The target is the DNA-binding domain protein of a bacterial 6-O-methylguanine DNA methyltransferase: MKNKKDNIFEEIYKIVKKIPCGKVATYGQIAIMIGNPRLSRVVGYAMSSCPYKDVPCHRVVNRFGELAKTFGENGSEEQKIRLENEEVYVEESGCVDLKEYIWNGK

The starting binder is an antibody Fv: VH: EVQLVQSGAEVKKPGESLKISCKGSGYTFAHYEIGWVRQMPGKGLEWMGIIDTDDGDIRYSPSFQGQVTISADKSITTAYLQWSSLKASDTAMYYCARLDQFDFLMYWGQGTLVTVSS VL: DIVMTQTPLSSPVTLGQPASISCRSSQSLEENYGFIFLSWLQQRPGQPPRLLIYDLSNRFSGVPDRFSGSGAGTDFTLKISRVEAEDVGVYYCMQDTHDPYTFGGGTKVEIK

Predicted starting complex, target first:
């Protein structure tokens, strides 16, 4: 039987796969969707641990639109490149404008 | 590097006001919470309250609600702990700590010793 | 408020021997998916606290691997596999599962 922690990661990945190209979601938004807003930190663990290339973990940012410092092997620069390839602008501050790019959850 | 630098030690008399500070550097200040922790002489640690430095929202521990004021000024990356009227029982070491929900890398200031005596 | 109870209050230990510190919460810290948001802090004499363990069992950067955390439900343990002179101090558990966050009362580790 799978560990409960492994089951939640798979639930998180299912939600993250729904984030459209050209949009972003926040860790807190995903935590709410899995039923517990306190699990934002667990969402972070799932993003950093993601074994799947077809899960768009680069589309997940914090509540300020800030990119992850430890994304992939090259940190926030790798995440920035992937987002910009999807026409999501990353400001010089290292943040995405959530007013423009936030996914509505549907 | 993340640093929290607190204001210096204070020696006060009962009834005086006091505001001590905690200046954060090496990170985006408004993106993290700041909490204040009291340690009375020879005693353990107790949370006083936590401020969201972006919008100023404060979650006080019940025993400190109405006893102190926590605030922050993100333009100078500084959090504050404030008493309007000190008591001798406020004699303690006060620490600030940076908190985060996603990256629980708790960082502590060096502490501010407050001594309140007649 | 969640009460965190630590035992023992004082733990004199022979240098090079293991130490074990217990922390008990007044209610379960397990969320629905089995995650536990419990930390261990070390306060050396005359120093501010420092983080040792977060989220039950993760060592903070720079913390030696002789420190380990474990537990479930309401019962949690910090172990030091081989106590060194620099490990003298007071150890606190802390929960950040429920507001307000709360500390245990502390356990003093000292060399006998």
């Amino acid at each position: 039987m799978k560990n409960k922690k492994d089951n939640i990661f798979e639930e998180i990945y299912k939600i993250v796969k729904k984030i459209p190209c050209g949009k972003v979601a926040t860790y807190g938004q995903i935590a709410i969707m899995i039923g517990n807003p306190r699990l934002s930190r667990v969402v972070g663990y799932a993003m950093s641990s993601c074994p799947y290339k077809d899960v768009p973990c680069h589309r997940v940012v914090n509540r300020f639109g800030e990119l992850a410092k430890t994304f992939g092997e090259n940190g926030s620069e790798e995440q920035k490149i992937r987002l910009e390839n999807e026409e999501v602008y990353v400001e010089e501050s290292g943040c995405v404008d959530l007013k423009e790019y936030i996914w509505n959850g549907k | 590097e993340v640093q929290l630098v607190q204001s210096g030690a204070e020696v006060k008399k009962p009834g005086e006001s006091l505001k001590i500070s905690c200046k954060g550097s090496g990170y985006t200040f408004a993106h993290y919470e700041i909490g204040w922790v009291r340690q009375m002489p020879g005693k353990g640690l107790e949370w006083m309250g936590i401020i969201d430095t972006d919008d100023g929202d404060i979650r006080y521990s019940p025993s400190f609600q109405g006893q102190v004021t926590i605030s922050a000024d993100k333009s100078i990356t500084t959090a504050y702990l404030q008493w309007s009227s000190l008591k001798a029982s406020d004699t303690a070491m006060y620490y600030c700590a940076r908190l985060d929900q996603f990256d629980f890398l708790m960082y502590w200031g060096q502490g501010t010793l407050v001594t309140v005596s007649s | 408020d969640i009460v965190m109870t630590q035992t023992p209050l004082s733990s004199p230990v022979t240098l090079g021997q293991p130490a074990s510190i217990s922390c008990r919460s007044s209610q379960s810290l397990e969320e629905n998916y089995g995650f536990i948001f419990l930390s261990w802090l070390q306060q050396r004499p005359g120093q501010p606290p420092r983080l040792l363990i977060y989220d039950l069992s993760n060592r903070f950067s720079g913390v030696p691997d002789r420190f380990s955390g474990s537990g479930a439900g309401t019962d949690f343990t910090l172990k030091i596999s081989r106590v060194e002179a620099e490990d003298v101090g007071v150890y606190y558990c802390m929960q950040d599962t429920h507001d307000p966050y709360t500390f245990g009362g502390g356990t003093k580790v000292e060399i006998k």

Numbering is sequential along each chain. Antibody residues carry HC (heavy chain) or LC (light chain), and unprefixed residues are the target's.

The site has a helical part and a loop part. On the helices, R41 forms salt bridges with LC D55 and LC D96, while CDR-L1 aromatics cover K5, I8, V42 and nearby L39. In the loops, R63 pairs with HC D52, and F64 and E66 meet HC H31. Nothing here is measured; all structures and outcomes are computed predictions.

## Design 1: CDR-H1 and CDR-H3

In HC E33Y/D103E, the original glutamate has no stable partner and the aspartate only grazes R41. The prediction places this design above the starting sequence, so it becomes the parent sequence. HC Y33 brushes R63, HC E103 still only grazes R41, and HC Q101 settles against N62. These light contacts do little to explain the gain.

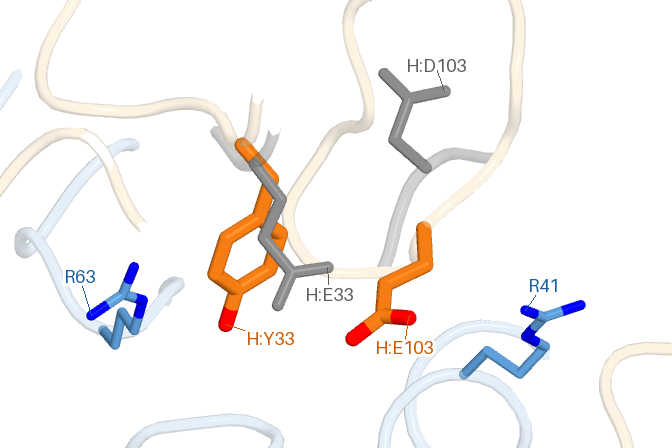
HC E33Y/D103E near R41 and R63, with the old binder overlaid on the new pose, old side chains gray, new ones orange and target residues blue. Dashes in these pictures mark polar contacts in a single prediction; some don't hold up in repeat predictions, and the text doesn't count them.

## Design 2: CDR-L1 aromatics

LC Y33W/F35E changes a tyrosine lying on I8 and L39 and a phenylalanine lying on K5, F9 and V42. Relative to the parent sequence, the pair is predicted to strongly disfavor complex formation. The tryptophan shifts to L39 and V42, while the glutamate pairs with K5 and touches Y45. Uncovering I8 and F9 may cost more than a salt bridge returns.

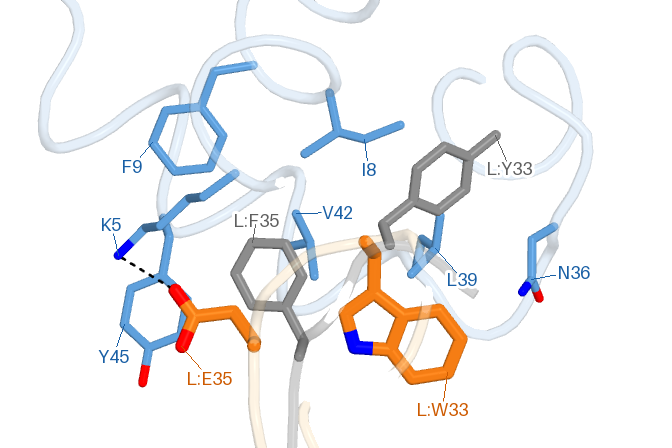
LC Y33W/F35E with K5, I8, F9, L39, V42 and Y45.

## Design 3: The CDR-H3 tip

Next is HC F102P/E103R. The phenylalanine contacts Y27, S40 and R41, with a backbone hydrogen bond to R41, which the glutamate skims. If tested, this design should come out behind the parent sequence. Proline keeps only Y27, arginine reaches Y45 and S48, and HC Q101 and HC F104 lose N62 and R41 respectively. The loop seems to give up more than it gains.

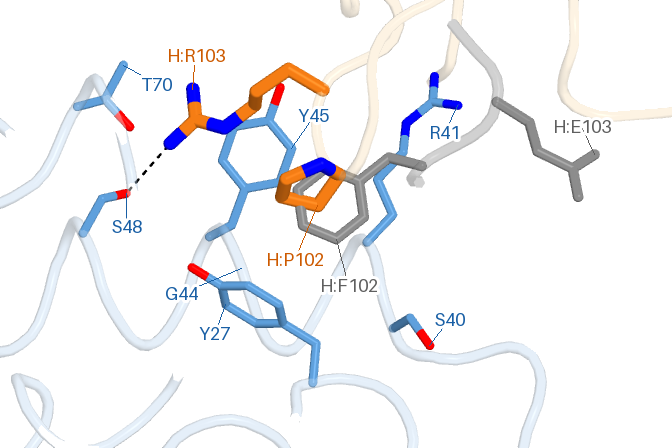
HC F102P/E103R with Y27, S40, R41, Y45 and S48.

## Design 4: CDR-L1 and the framework

LC F35E/Y54L again replaces the ring on K5, F9 and V42, now together with a framework tyrosine at the edge of Y45. Modelling places it level with the parent sequence, which is retained. The glutamate bridges to K5 and keeps V42, and the leucine stays peripheral. This tolerance casts suspicion on LC Y33W in design 2.

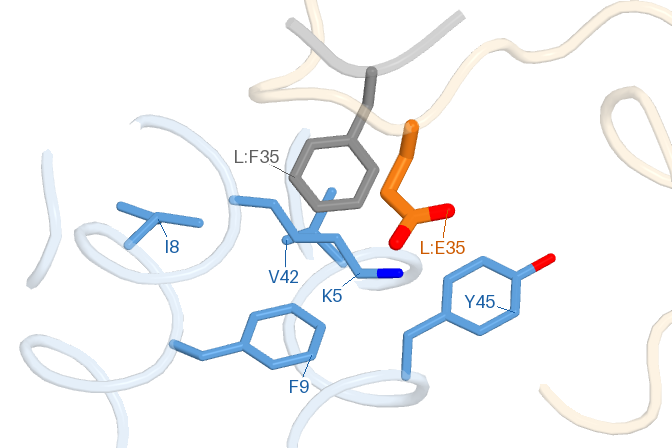
LC F35E with K5, I8, F9, V42 and Y45.

## Design 5: The CDR-H1 rim

HC A30V/Y32F alters residues that lightly touch F64 and K69 respectively. Relative to the parent sequence, it seems in the model to disfavor complex formation. Valine gains no further hold on F64, and phenylalanine has no lasting contact. The tyrosine hydroxyl may help near K69, but the contacts give no firm explanation.

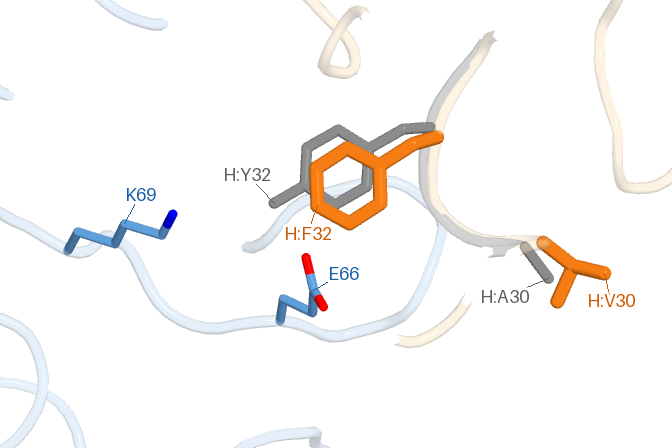
HC A30V/Y32F with E66 and K69.

## Design 6: Leucines facing R63

HC Y33L/D52L replaces the tyrosine that brushes R63 and the aspartate that pairs with it. In a test, we would expect it to trail the parent sequence. Neither leucine holds onto the target, and the missing salt bridge is the likeliest cost.

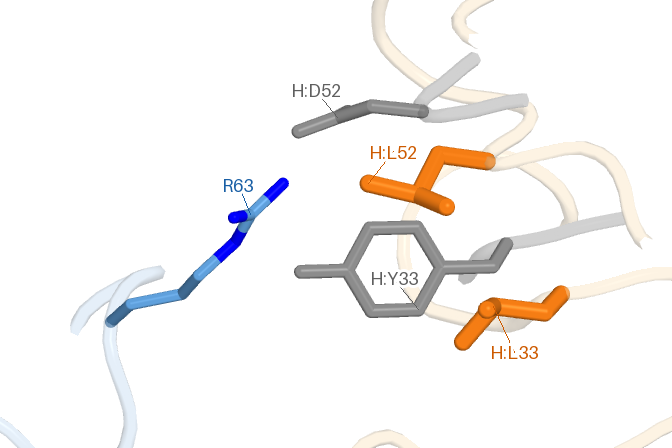
HC Y33L/D52L with R63.

## Design 7: CDR-H2 and CDR-H3

HC I58T/F102P changes an isoleucine with no regular contact and the phenylalanine on Y27, S40 and R41. The calculation places it below the parent sequence. Threonine engages nothing. Proline keeps R41 and the backbone hydrogen bond but gives up Y27 and S40, and HC Q101 leaves N62. The lost packing apparently goes uncompensated.

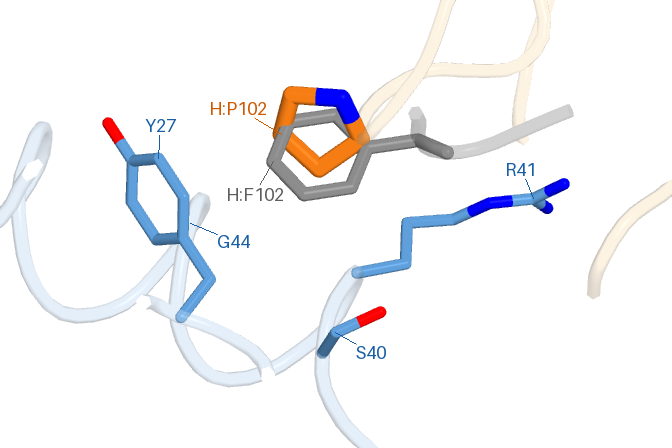
HC F102P with Y27, S40, R41 and G44.

## Design 8: Along CDR-H3

HC F102P/L105D removes the same ring from Y27, S40 and R41, along with a leucine that has no settled partner. Relative to the parent sequence, it is predicted to favor complex formation, and both substitutions are carried forward.

Proline touches only Y27, and HC Q101 again loses N62. However, HC D105 and HC D100 now both form salt bridges with K69, while HC E103 rests on A68 and hydrogen-bonds to the K69 backbone. Since the earlier proline designs fall behind, this acidic network plausibly supplies the gain, though HC L105D is never tried alone.

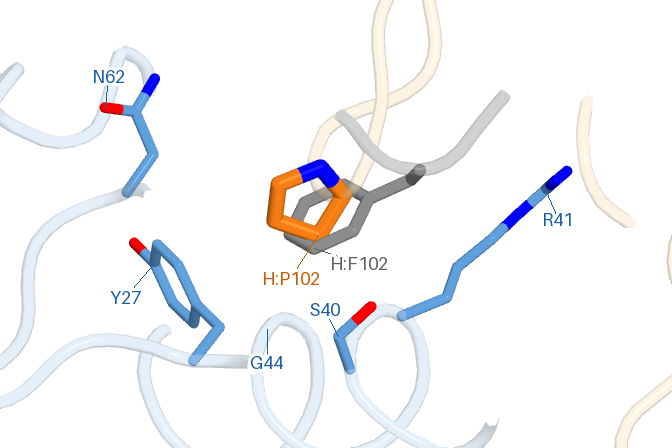
HC F102P with Y27, S40, R41 and N62.

## Design 9: Partners of K69 and R41

HC D100W/LC F37Q replaces an aspartate paired with K69 and a ring lying against R41. If tested, it should come out far behind the parent sequence. The model finds no reliable placement for the antibody, so new contacts cannot be read. Weakening both parts of the site at once may be the cause.

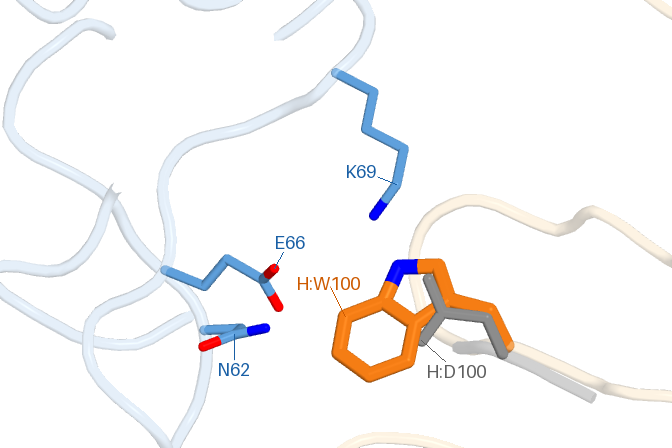
HC D100W with N62, E66 and K69.

## Design 10: CDR-L1 and CDR-L2

In LC G34S/D55F, the original glycine skims K5, while the aspartate pairs with R41 and both packs against and hydrogen-bonds to Y45. The prediction puts this far below the parent sequence. Serine makes no stable contact, phenylalanine keeps only the Y45 packing, and HC E103 loses a hydrogen bond to T70. New contacts elsewhere with I8 and R41 apparently cannot replace the carboxylate's polar interactions.

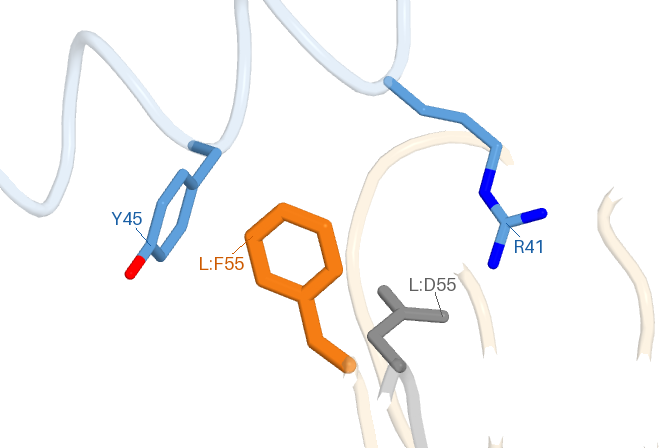
LC D55F with R41 and Y45.

## Design 11: Both CDR1 loops

HC Y32R/LC N32L changes a tyrosine grazing E66 and K69 and an asparagine grazing K4. Compared with the parent sequence, modelled complex formation is much less favorable. Yet arginine gains F64 and a salt bridge to E66, leucine meets R38, and LC F35 reaches Y45. The contacts do not explain this result.

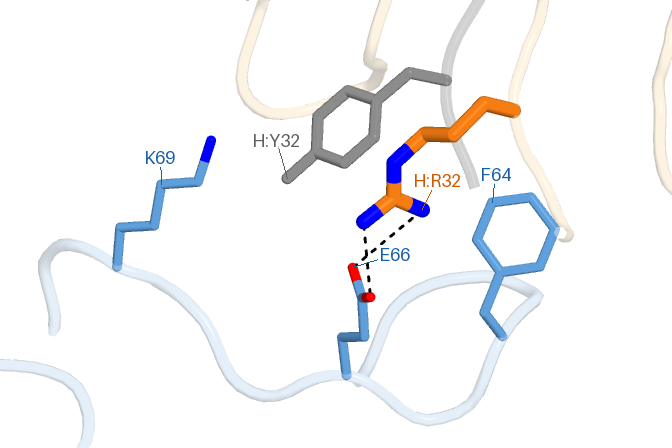
HC Y32R with F64, E66 and K69.

## Design 12: CDR-H3 and CDR-L1

HC D105Y/LC F37V replaces the other aspartate on K69 and the ring on R41. We would expect it to finish far behind the parent sequence. No dependable arrangement of the complex emerges. As in design 9, the combined loss of a salt bridge and aromatic packing is a plausible reason.

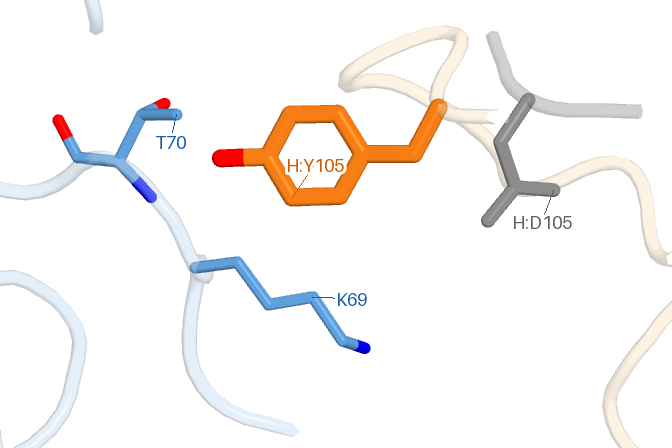
HC D105Y with K69 and T70.

## Design 13: A tryptophan in each chain

HC D52W/LC Y33W changes the aspartate paired with R63 and the tyrosine on I8 and L39. Modelling places it far below the parent sequence. HC W52 hardly reaches R63, although HC D54 takes over the salt bridge, and LC W33 keeps I8 and L39. With so much preserved, the cause is unclear, but the added bulk may fit poorly.

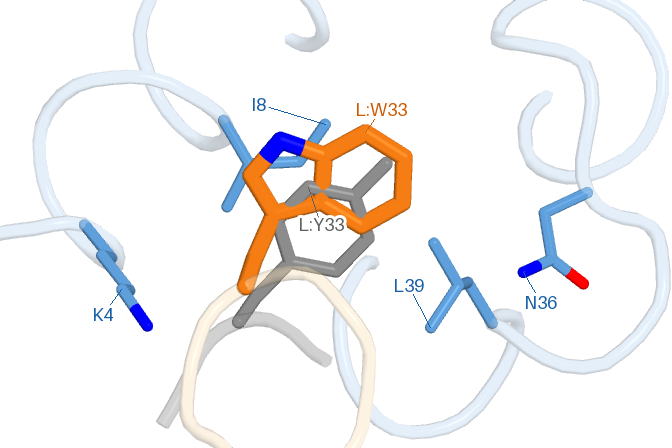
LC Y33W with K4, I8, N36 and L39.

## Design 14: CDR-L3 and the framework

LC Y54M/D96Y alters the tyrosine bordering Y45 and an aspartate bridged to R41. Relative to the parent sequence, it is predicted to disfavor complex formation sharply. The docking is too uncertain to assign contacts. Together with design 10, it suggests that R41 needs both of its aspartates.

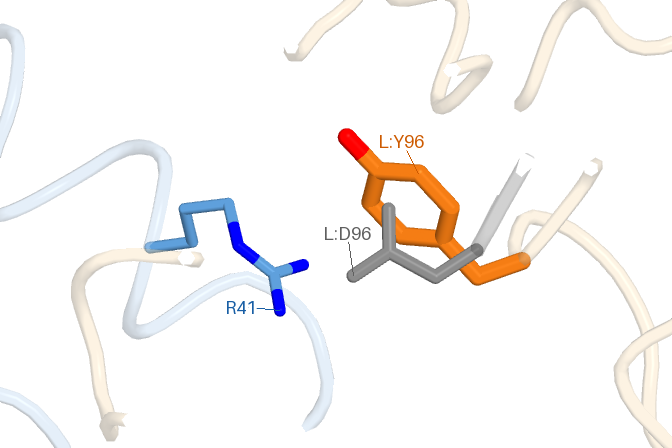
LC D96Y with R41.

## Design 15: Around R41 and Y45

LC F37E/N58W replaces the ring on R41 and an asparagine hydrogen-bonded to Y45. If tested, it should land far behind the parent sequence. Glutamate adds a salt bridge to R41, and tryptophan lies on Y45 without the hydrogen bond. HC E103 also pairs with K69, and LC F35 reaches Y45. Another acid may crowd the carboxylates already around R41, and the lost hydrogen bond may matter too.

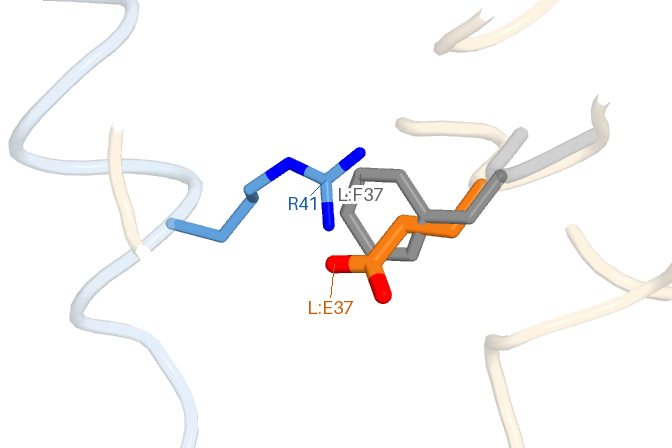
LC F37E with R41.

## Design 16: The light-chain periphery

LC Y54K/D99F changes residues in glancing contact with Y45 and R38 respectively. The calculation ranks it below the parent sequence. Lysine still skims Y45, phenylalanine has no steady partner, and LC F35 gains Y45. HC E103 loses its packing on A68 and K69 and its bond to the T70 backbone, so the cost may be indirect.

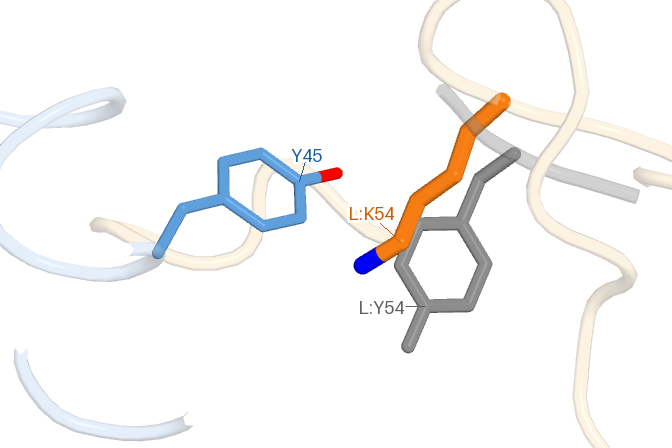
LC Y54K with Y45.

## Design 17: Along CDR-L1

LC E30D/F37W changes a glutamate with no lasting contact and the phenylalanine on R41. Relative to the parent sequence, it is predicted to favor complex formation, and both substitutions are kept.

The aspartate remains unengaged, while tryptophan spans R41, V42 and Y45. HC Q101 replaces HC F104 against R41, LC Y33 gains K4, and LC F35 gains Y45. The broader ring probably covers this helix better. That fits the poor showing of designs with glutamine, valine or glutamate here, although each carries a second substitution.

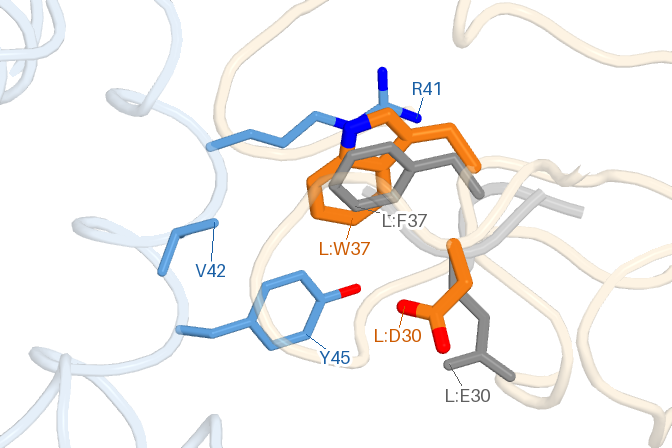
LC E30D/F37W with R41, V42 and Y45.

## What the target wants

The best sequence overall is design 17, which carries HC E33Y/F102P/D103E/L105D and LC E30D/F37W: VH: EVQLVQSGAEVKKPGESLKISCKGSGYTFAHYYIGWVRQMPGKGLEWMGIIDTDDGDIRYSPSFQGQVTISADKSITTAYLQWSSLKASDTAMYYCARLDQPEFDMYWGQGTLVTVSS VL: DIVMTQTPLSSPVTLGQPASISCRSSQSLDENYGFIWLSWLQQRPGQPPRLLIYDLSNRFSGVPDRFSGSGAGTDFTLKISRVEAEDVGVYYCMQDTHDPYTFGGGTKVEIK

It is predicted to be far better than the start, and its interface is modelled with confidence.

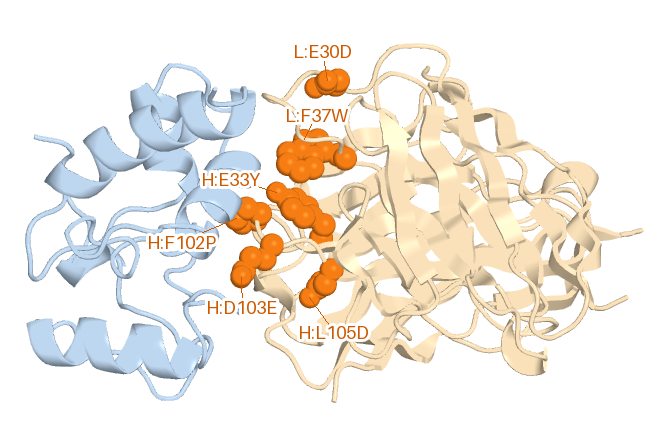
The whole final complex, with the target pale blue, the binder pale orange and side chains that differ from the start as orange spheres.

The predictions favor carboxylates facing the target's basic residues: LC D55 and LC D96 at R41, HC D52 at R63, and HC D100 and HC D105 at K69, with HC E103 hydrogen-bonding along K69 and T70. Over the helical surface they favor aromatics, with LC Y33 on I8 and L39 and LC W37 across R41, V42 and Y45. Small polar side chains, LC D55 and LC N58, supply the hydrogen bonds to Y45.

There is some latitude. LC F35 can give way to a glutamate that pairs with K5, at least alongside LC Y54L, while proline at HC 102 comes out ahead only together with HC D105.

The predictions argue against hydrophobic replacements for the paired acids, tryptophan at LC 33 and nonaromatic residues at LC 37. Extra contacts at the rim, even salt bridges, do not in themselves improve the predicted complex.